Interviewer: We start with a nanobody against arsenate reductase from Mucorales.

The target sequence is: MPKLTVFHNPTCTKSKRSVACLQENRNDTNYDLDVIEYQVNPPSTETLKILSEYLGLTKKDVSTTPWDYLLRPEAQGKAKSFQEAYEIIQANPVLLERPFVIDWDRKLAVLGRPDISLVEKLVAERIELAKQQ

The starting nanobody is: EVQLVESGGGLVQPGGSLTLSCAASGSISGIRNMAWYRQAPGKKRELVAGINRRGFAFYMDSVKGRFTISRDNAKNSVYLQMNSLRAEDTAVYYCAAEYELSDDGDELYWGQGTLVTVSS

Structure prediction before any mutation:
């Protein structure tokens, strides 16, 4: 069963809408869903490295500051590397941008901002893949 | 309060190119992402491309490789270079700015829209 993980803030409207989309579309044939309240259970540095890779942030020439994509605006510009961004998040998990959704089996991730369109697309693709198996 | 003004829409033949511009004014320090959306007649408004404050761009699959979003922070402007235009790209294109309001996250400011028509 393919596994999806969503890093959720229960007070954030876009995070709640992403979780609702993921929960409402889940069934016994398409995917398992792991909902992580990252402010209580923050992702490890290893998980943040995987998230960065699956988002495509670590590819050459993507941006001069690709790690800022992981961070809320108030923390953007404060890190000079991925490692520093991970340290910022480890020290204060509220600074992680949200909601991120990881598709472990496809090795990709999306952010549900500025709206949940990318989350909806990810779900639609999982529904379609389940029909073909 | 943020105000967005789009320009650059028009009529173009299939395979042609257009550049859309969006200038932001007002309380611009709180803007997170800027984005282009489009709405074809009878369809839901959809995300096309977005760009964060630090210049990281992302695209929906339907436009990837054909459209390029860019941002000029000195001019508080965002641009959409549209190449290899197709009939299905015909829509009103809207500039949007995501503004941080606590953890609500639903505050989008919208421009008035600019019409792009791709027709032979």
């Amino acid at each position: 069963m393919p596994k999806l993980t969503v890093f959720h803030n229960p007070t954030c409207t876009k995070s709640k809408r992403s979780v609702a989309c993921l929960q409402e579309n889940r069934n016994d044939t398409n995917y398992d869903l792991d909902v992580i309240e990252y402010q209580v259970n923050p992702p490890s540095t290893e998980t943040l490295k995987i998230l960065s890779e699956y988002l495509g942030l670590t590819k050459k020439d993507v941006s001069t500051t690709p790690w800022d994509y992981l961070l809320r605006p108030e923390a953007q510009g404060k890190a000079k590397s991925f490692q520093e961004a991970y340290e910022i998040i480890q020290a204060n998990p509220v600074l992680l941008e949200r909601p991120f959704v990881i598709d472990w089996d496809r090795k990709l991730a999306v952010l549900g901002r500025p709206d949940i369109s990318l989350v909806e697309k990810l779900v639609a693709e999982r529904i379609e893949l389940a029909k073909q198996q | 309060e943020v105000q967005l003004v789009e320009s650059g829409g028009g009529l173009v033949q299939p395979g042609g190119s257009l550049t859309l511009s969006c200038a932001a004014s007002g309380s611009i320090s709180g803007i997170r992402n800027m984005a282009w959306y489009r709405q074809a007649p009878g369809k839901k408004r959809e995300l096309v491309a977005g760009i964060n404050r630090r210049g990281f761009a992302f695209y929906m699959d339907s436009v990837k490789g054909r459209f390029t979003i860019s941002r000029d922070n000195a001019k508080n402007s965002v641009y959409l270079q549209m190449n290899s235009l197709r009939a299905e790209d015909t829509a009103v294109y809207y500039c949007a700015a995501e503004y941080e309001l606590s953890d609500d996250g639903d505050e989008l400011y919208w421009g008035q829209g600019t019409l792009v028509t791709v027709s032979s």

How does it sit?

Designer: All structures and binding outcomes here are computed, and none is measured. Residues are numbered sequentially along each chain, without an antibody numbering scheme.

The nanobody uses all three binding loops and some framework. In CDR1, R32 forms a salt bridge with target E97. In CDR2, F56 lies against target L57, V62 and Y69, and F58 against target P114. The acidic CDR3 faces target K14, R17, R98 and R113. From the framework, Y37 hydrogen-bonds to target D115, and D61 pairs with target K121.

Interviewer: What happens with the nanobody mutations E98Q and E100Y together?

Designer: In CDR3, E98 forms salt bridges with target K14 and R113 and rests on P114, while E100 has no steady partner. Predicted binding is far weaker than for the starting design, and the variant cannot be placed reliably. Losing the E98 charge may be responsible, but the mutations are not separated.

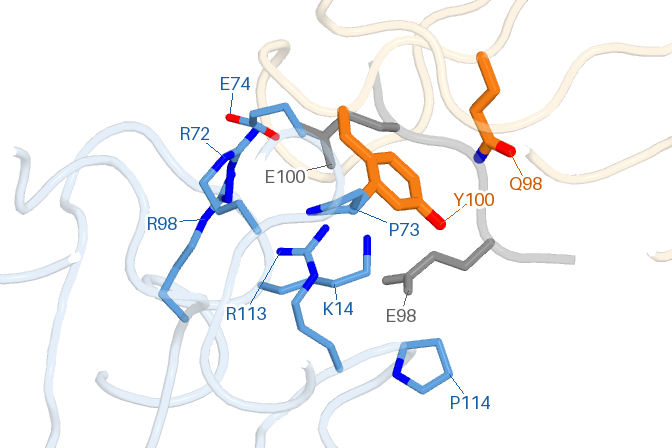
E98Q and E100Y near target K14, R72 and R113, with old side chains in gray, new ones in orange and target residues in blue. Only one of the repeated predictions is pictured each time, with dashes for its possible hydrogen bonds; only those that persist from model to model count as bonds in the text.

Interviewer: And R54A, in CDR2?

Designer: R54 makes a salt bridge with target D68. Predicted affinity is about unchanged, so the starting design remains the running best. Alanine still touches that aspartate, suggesting that the salt bridge adds little overall.

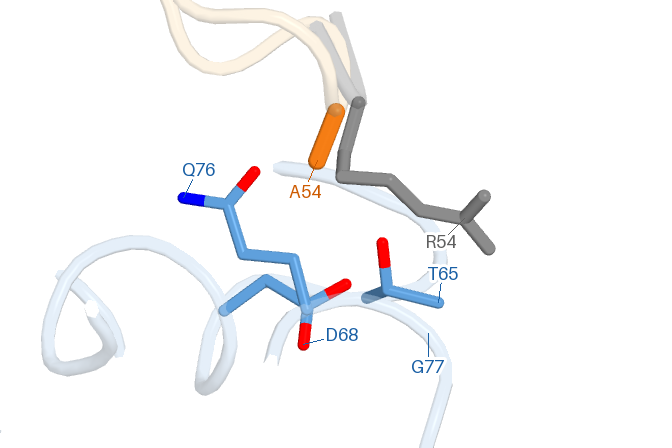
R54A beside target T65 and D68.

Interviewer: What about R32W?

Designer: Besides pairing with target E97, R32 leans on target P73 and R113, close to the positive charges of that arginine and of target R72 and R98. The mutation is computed to be unfavorable, with no dependable pose. Tryptophan removes the charge repulsion but also the salt bridge, and its ring may fit poorly.

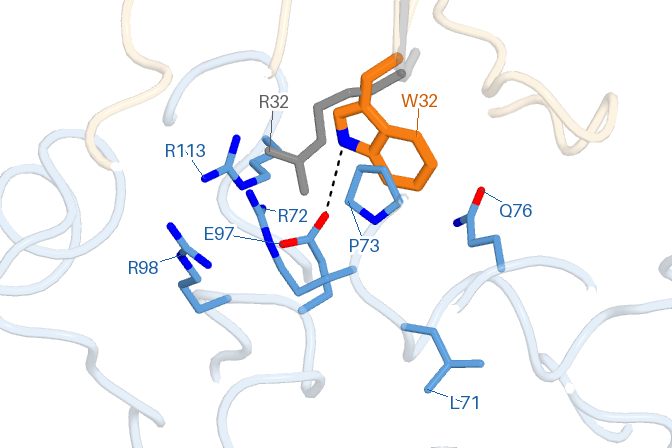
R32W among target P73, E97 and R113.

Interviewer: How does D106F fare?

Designer: D106, in CDR3, touches target T13 and pairs with target R17. Predicted affinity decreases sharply, and the binding geometry becomes uncertain. A large hydrophobic ring probably suits this polar, positively charged patch badly.

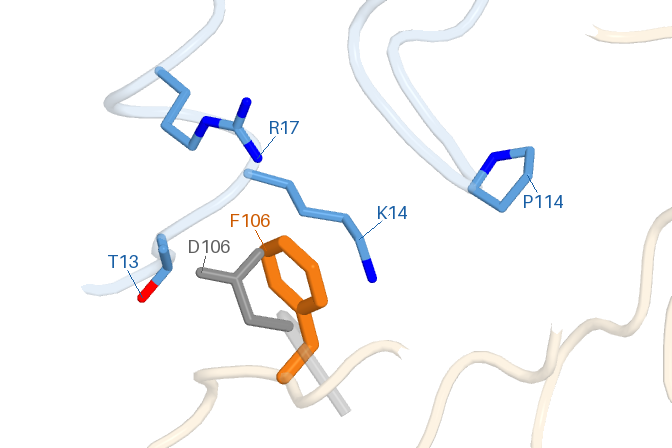
D106F near target T13, K14 and R17.

Interviewer: What does R53K do?

Designer: R53, in CDR2, only grazes target P73 and Q76. Predicted binding stays much the same, and the mutation is not kept. Lysine still brushes target Q76, as might be expected when a peripheral residue keeps its charge.

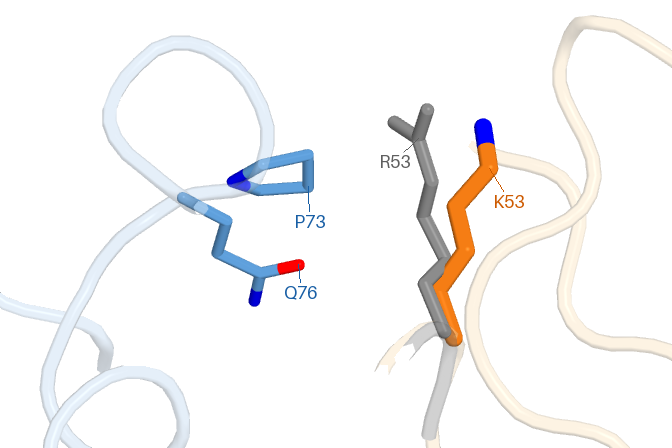
R53K beside target P73 and Q76.

Interviewer: And the same exchange in CDR1, R32K?

Designer: Here the arginine bridges to target E97 and lies against target P73 and R113. Lysine is computed to be strongly unfavorable, leaving no trustworthy pose. Positive charge alone seems insufficient. Since tryptophan also falls short, the site may depend on arginine's reach and its flat, hydrogen-bonding tip.

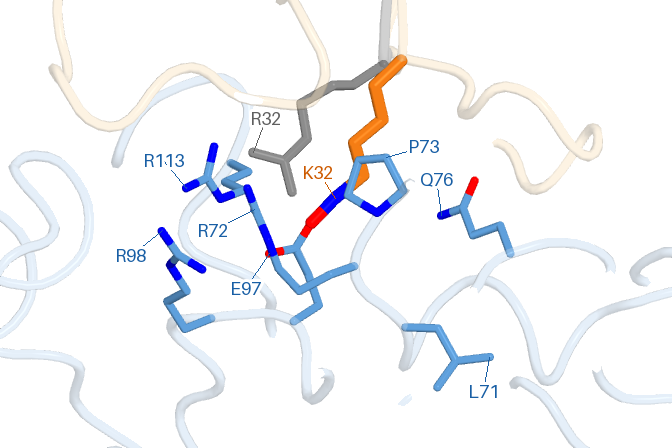
R32K among target P73, E97 and R113.

Interviewer: What comes of L108W?

Designer: L108, in CDR3, makes only glancing contact with target P114. Predicted binding is much weaker, and the variant has no well-defined placement. There may be too little room for tryptophan, though the contacts do not establish that.

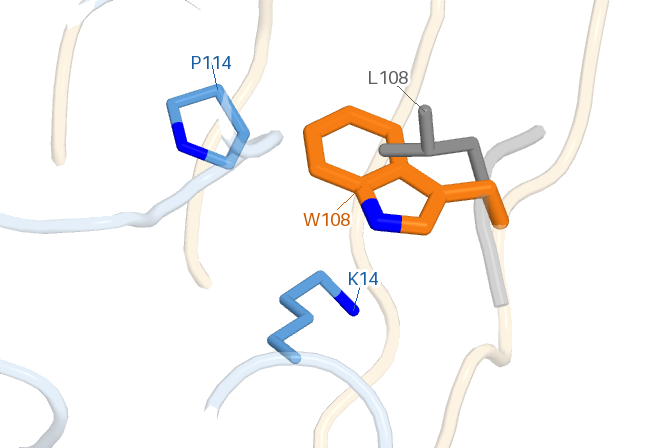
L108W near target K14 and P114.

Interviewer: How about F58E?

Designer: The F58 ring rests on target P114. The mutation brings a large decrease in predicted affinity, with no reliable pose to inspect. Glutamate probably gives up nonpolar packing and puts a charge where shedding water is costly.

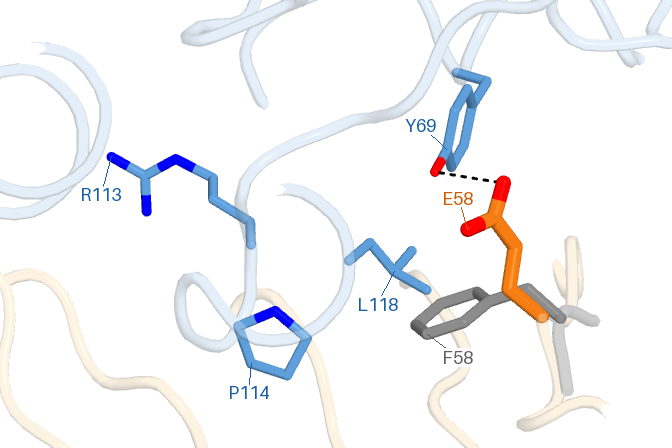
F58E beside target Y69, P114 and L118.

Interviewer: What happens with R54N?

Designer: This replaces the arginine paired with target D68. It is computed to be roughly neutral, so the starting design stays. Asparagine hydrogen-bonds to target T65 and D68, and its backbone to target S63. Elsewhere, binder D106 switches from target R17 to K14 and R113, and binder M60 leaves target L118. The gains and losses may cancel.

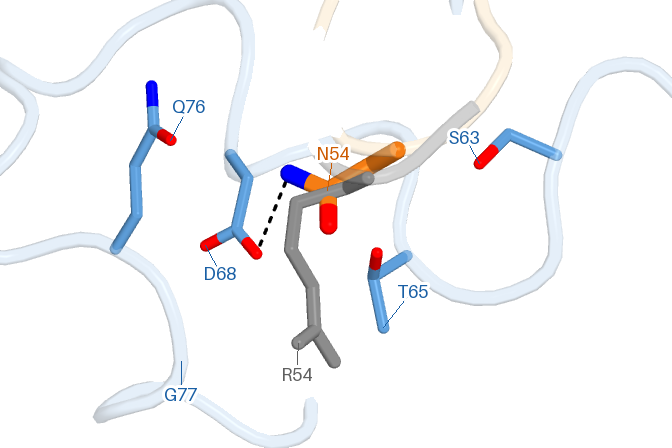
R54N near target S63, T65 and D68.

Interviewer: And N52L combined with D106Y?

Designer: N52, in CDR2, just reaches target Y69, while D106 contacts target T13 and R17. Predicted binding is weaker, and the pose is uncertain. As with D106F, an aromatic ring may be unwelcome at 106, but N52L could contribute too.

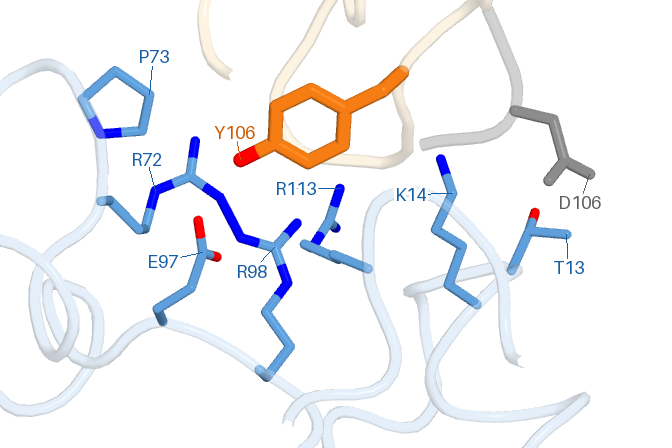
D106Y near target T13, K14 and R113, with the variant laid onto the earlier design's pose.

Interviewer: What about R54S?

Designer: Again the salt bridge to target D68 is given up. Predicted affinity increases greatly, and this variant becomes the running best. Serine hydrogen-bonds to target S63 through both backbone and side chain, and nestles against target T65, bonding to its backbone. Binder N52 also settles onto target Y69 and binder E98 onto target R113, although binder M60 and D106 lose some packing.

The likely advantage is a hydroxyl held close to the main chain. Alanine is small but lacks that group, and asparagine places its polar atoms farther out.

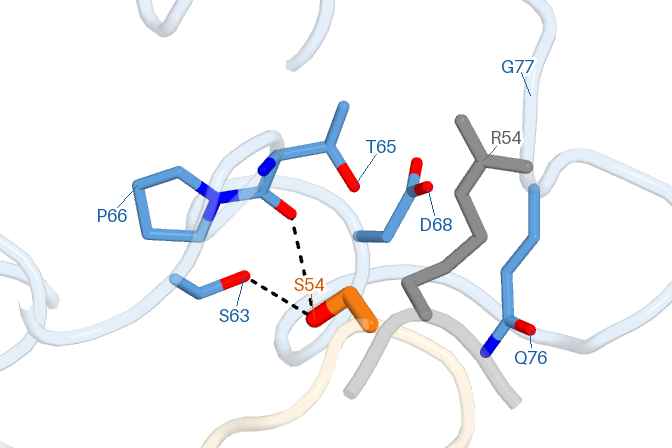
R54S beside target S63, T65 and D68.

Interviewer: From that design, what does S54Q do?

Designer: S54 holds those hydrogen bonds to target S63 and T65. Against the new running best, predicted binding is far weaker. Glutamine loses them and merely rests on target D68, which supports the idea that length matters here as well as polarity.

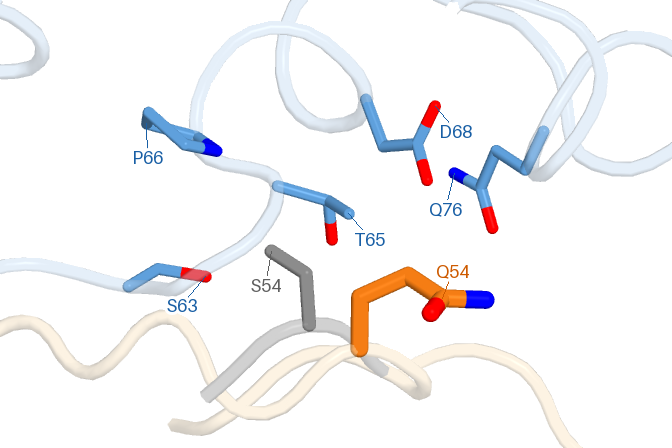
S54Q near target S63, T65 and D68.

Interviewer: How do N33W and D106E fare together?

Designer: N33, in CDR1, skims target R113 and P114, and D106 has no persistent contact in the running best. The pair is computed to be highly unfavorable. Tryptophan does pack against target Y69 and P114, and glutamate pairs with target K14. However, binder S54 loses its side-chain hydrogen bonds and binder N52 leaves target Y69. The new contacts may come at the price of displacing CDR2, though neither mutation can be singled out.

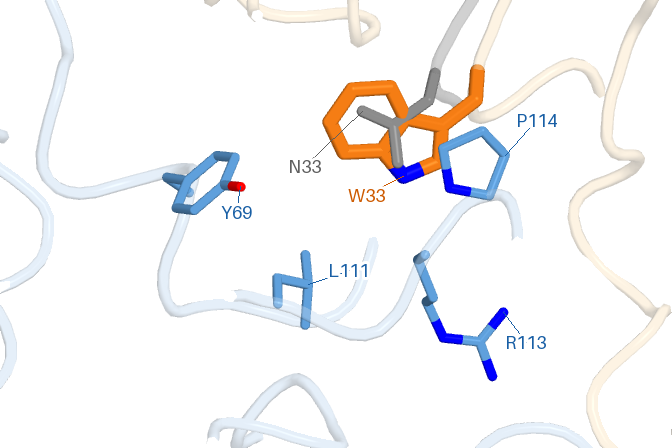
N33W among target Y69, R113 and P114.

Interviewer: And F58N?

Designer: F58 now lies against target P114 and L118. Predicted affinity decreases. Asparagine gains a hydrogen bond to target Y69 and still touches target L118, but the proline contact is gone. Together with F58E, this suggests that a polar group does not replace the ring's packing.

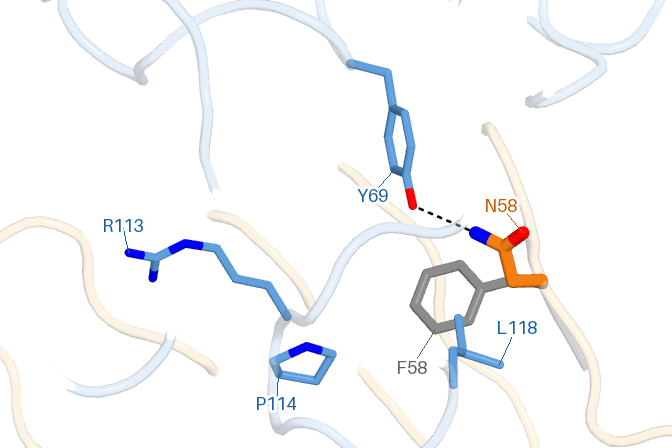
F58N beside target Y69, P114 and L118.

Interviewer: What comes of E98Q with D106Q?

Designer: E98 pairs with target K14 and R113 and touches target P114, while D106 still lacks a steady partner. Predicted binding is much weaker, and no convincing pose emerges. Removing acids beside a basic surface plausibly reduces attraction. Both variants containing E98Q fare badly, but neither tests it alone.

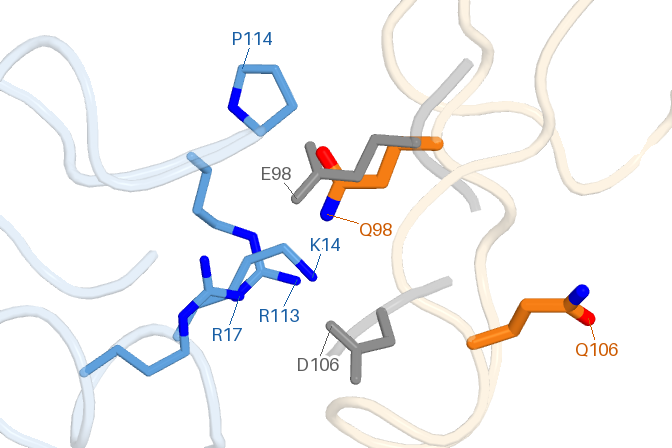
E98Q and D106Q near target K14, R17 and R113.

Interviewer: What does D103Y do?

Designer: In the running best, D103 of CDR3 has no lasting contact with the target. The mutation is computed to be favorable and is carried forward with R54S. Tyrosine packs against target R72, V94 and R98. It hydrogen-bonds to target Q39 and the backbone of target V94, while its own backbone bonds to target R98.

Other contacts shift too. Binder F58 gains target Y69 and binder D104 bonds to target N9, while binder S54 loses its side-chain bond to target S63 and binder E98 its bridge to target K14. A ring that covers surface and anchors its hydroxyl seems to outweigh those losses.

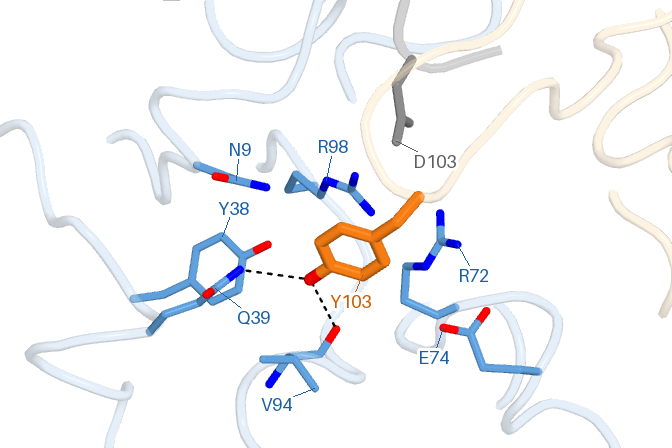
D103Y among target Q39, R72, V94 and R98, with the old binder laid onto the new pose.

Interviewer: And G105D together with D106S?

Designer: G105 lightly touches target T13, and D106 now forms salt bridges with target K14 and R113. Predicted binding is stronger, so both mutations join the running best. D105 hydrogen-bonds to target T13, S106 hydrogen-bonds to target K14 and R113, and binder R32 regains packing against target R113. The loop keeps its net charge while the acid moves along by a residue, which may fit the surface better. The credit belongs to the pair.

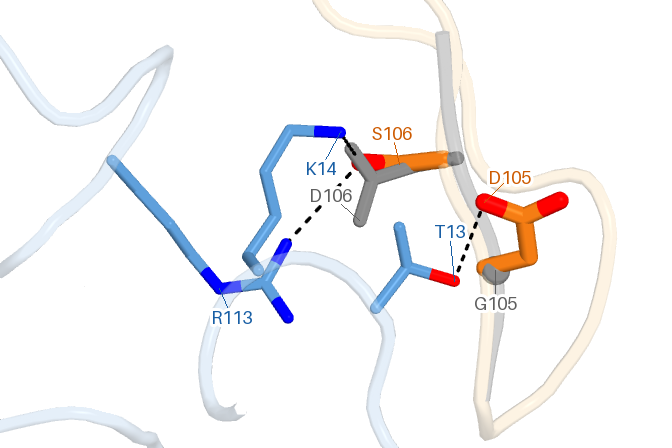
G105D and D106S beside target T13, K14 and R113.

Interviewer: Which design is best overall?

Designer: The one carrying R54S, D103Y, G105D and D106S. Its predicted binding is far stronger than the starting design's, and its interface is modelled with confidence.

Its sequence is: EVQLVESGGGLVQPGGSLTLSCAASGSISGIRNMAWYRQAPGKKRELVAGINRSGFAFYMDSVKGRFTISRDNAKNSVYLQMNSLRAEDTAVYYCAAEYELSYDDSELYWGQGTLVTVSS

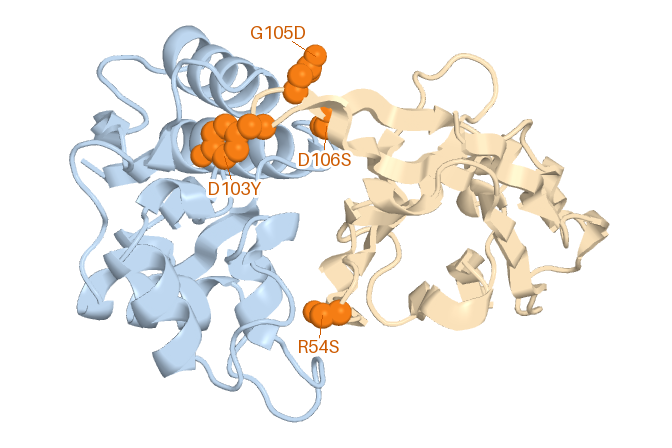
The whole final complex, with the target in pale blue, the binder in pale orange and side chains that differ from the start as orange spheres.

Interviewer: So what does this target want from a binder?

Designer: In CDR2, the predictions favor serine at 54, beside target S63 and T65, and phenylalanine at 58, against target Y69, P114 and L118. In CDR1, they favor arginine at 32, facing target E97. In CDR3, they favor tyrosine at 103, reaching target Q39 and V94, followed by short acidic or polar residues along target T13 and K14. An acid at 98, paired with target R113, probably helps as well. Binder F56, Y37 and D61 keep their contacts in the final model, but no variant tests them.

The predictions argue against polar replacements at 58, glutamine at 54, lysine or tryptophan at 32, and bulky rings at 106 or 108. They also favor judging each new contact by what it may disturb elsewhere, since added packing or an added salt bridge can accompany weaker predicted binding.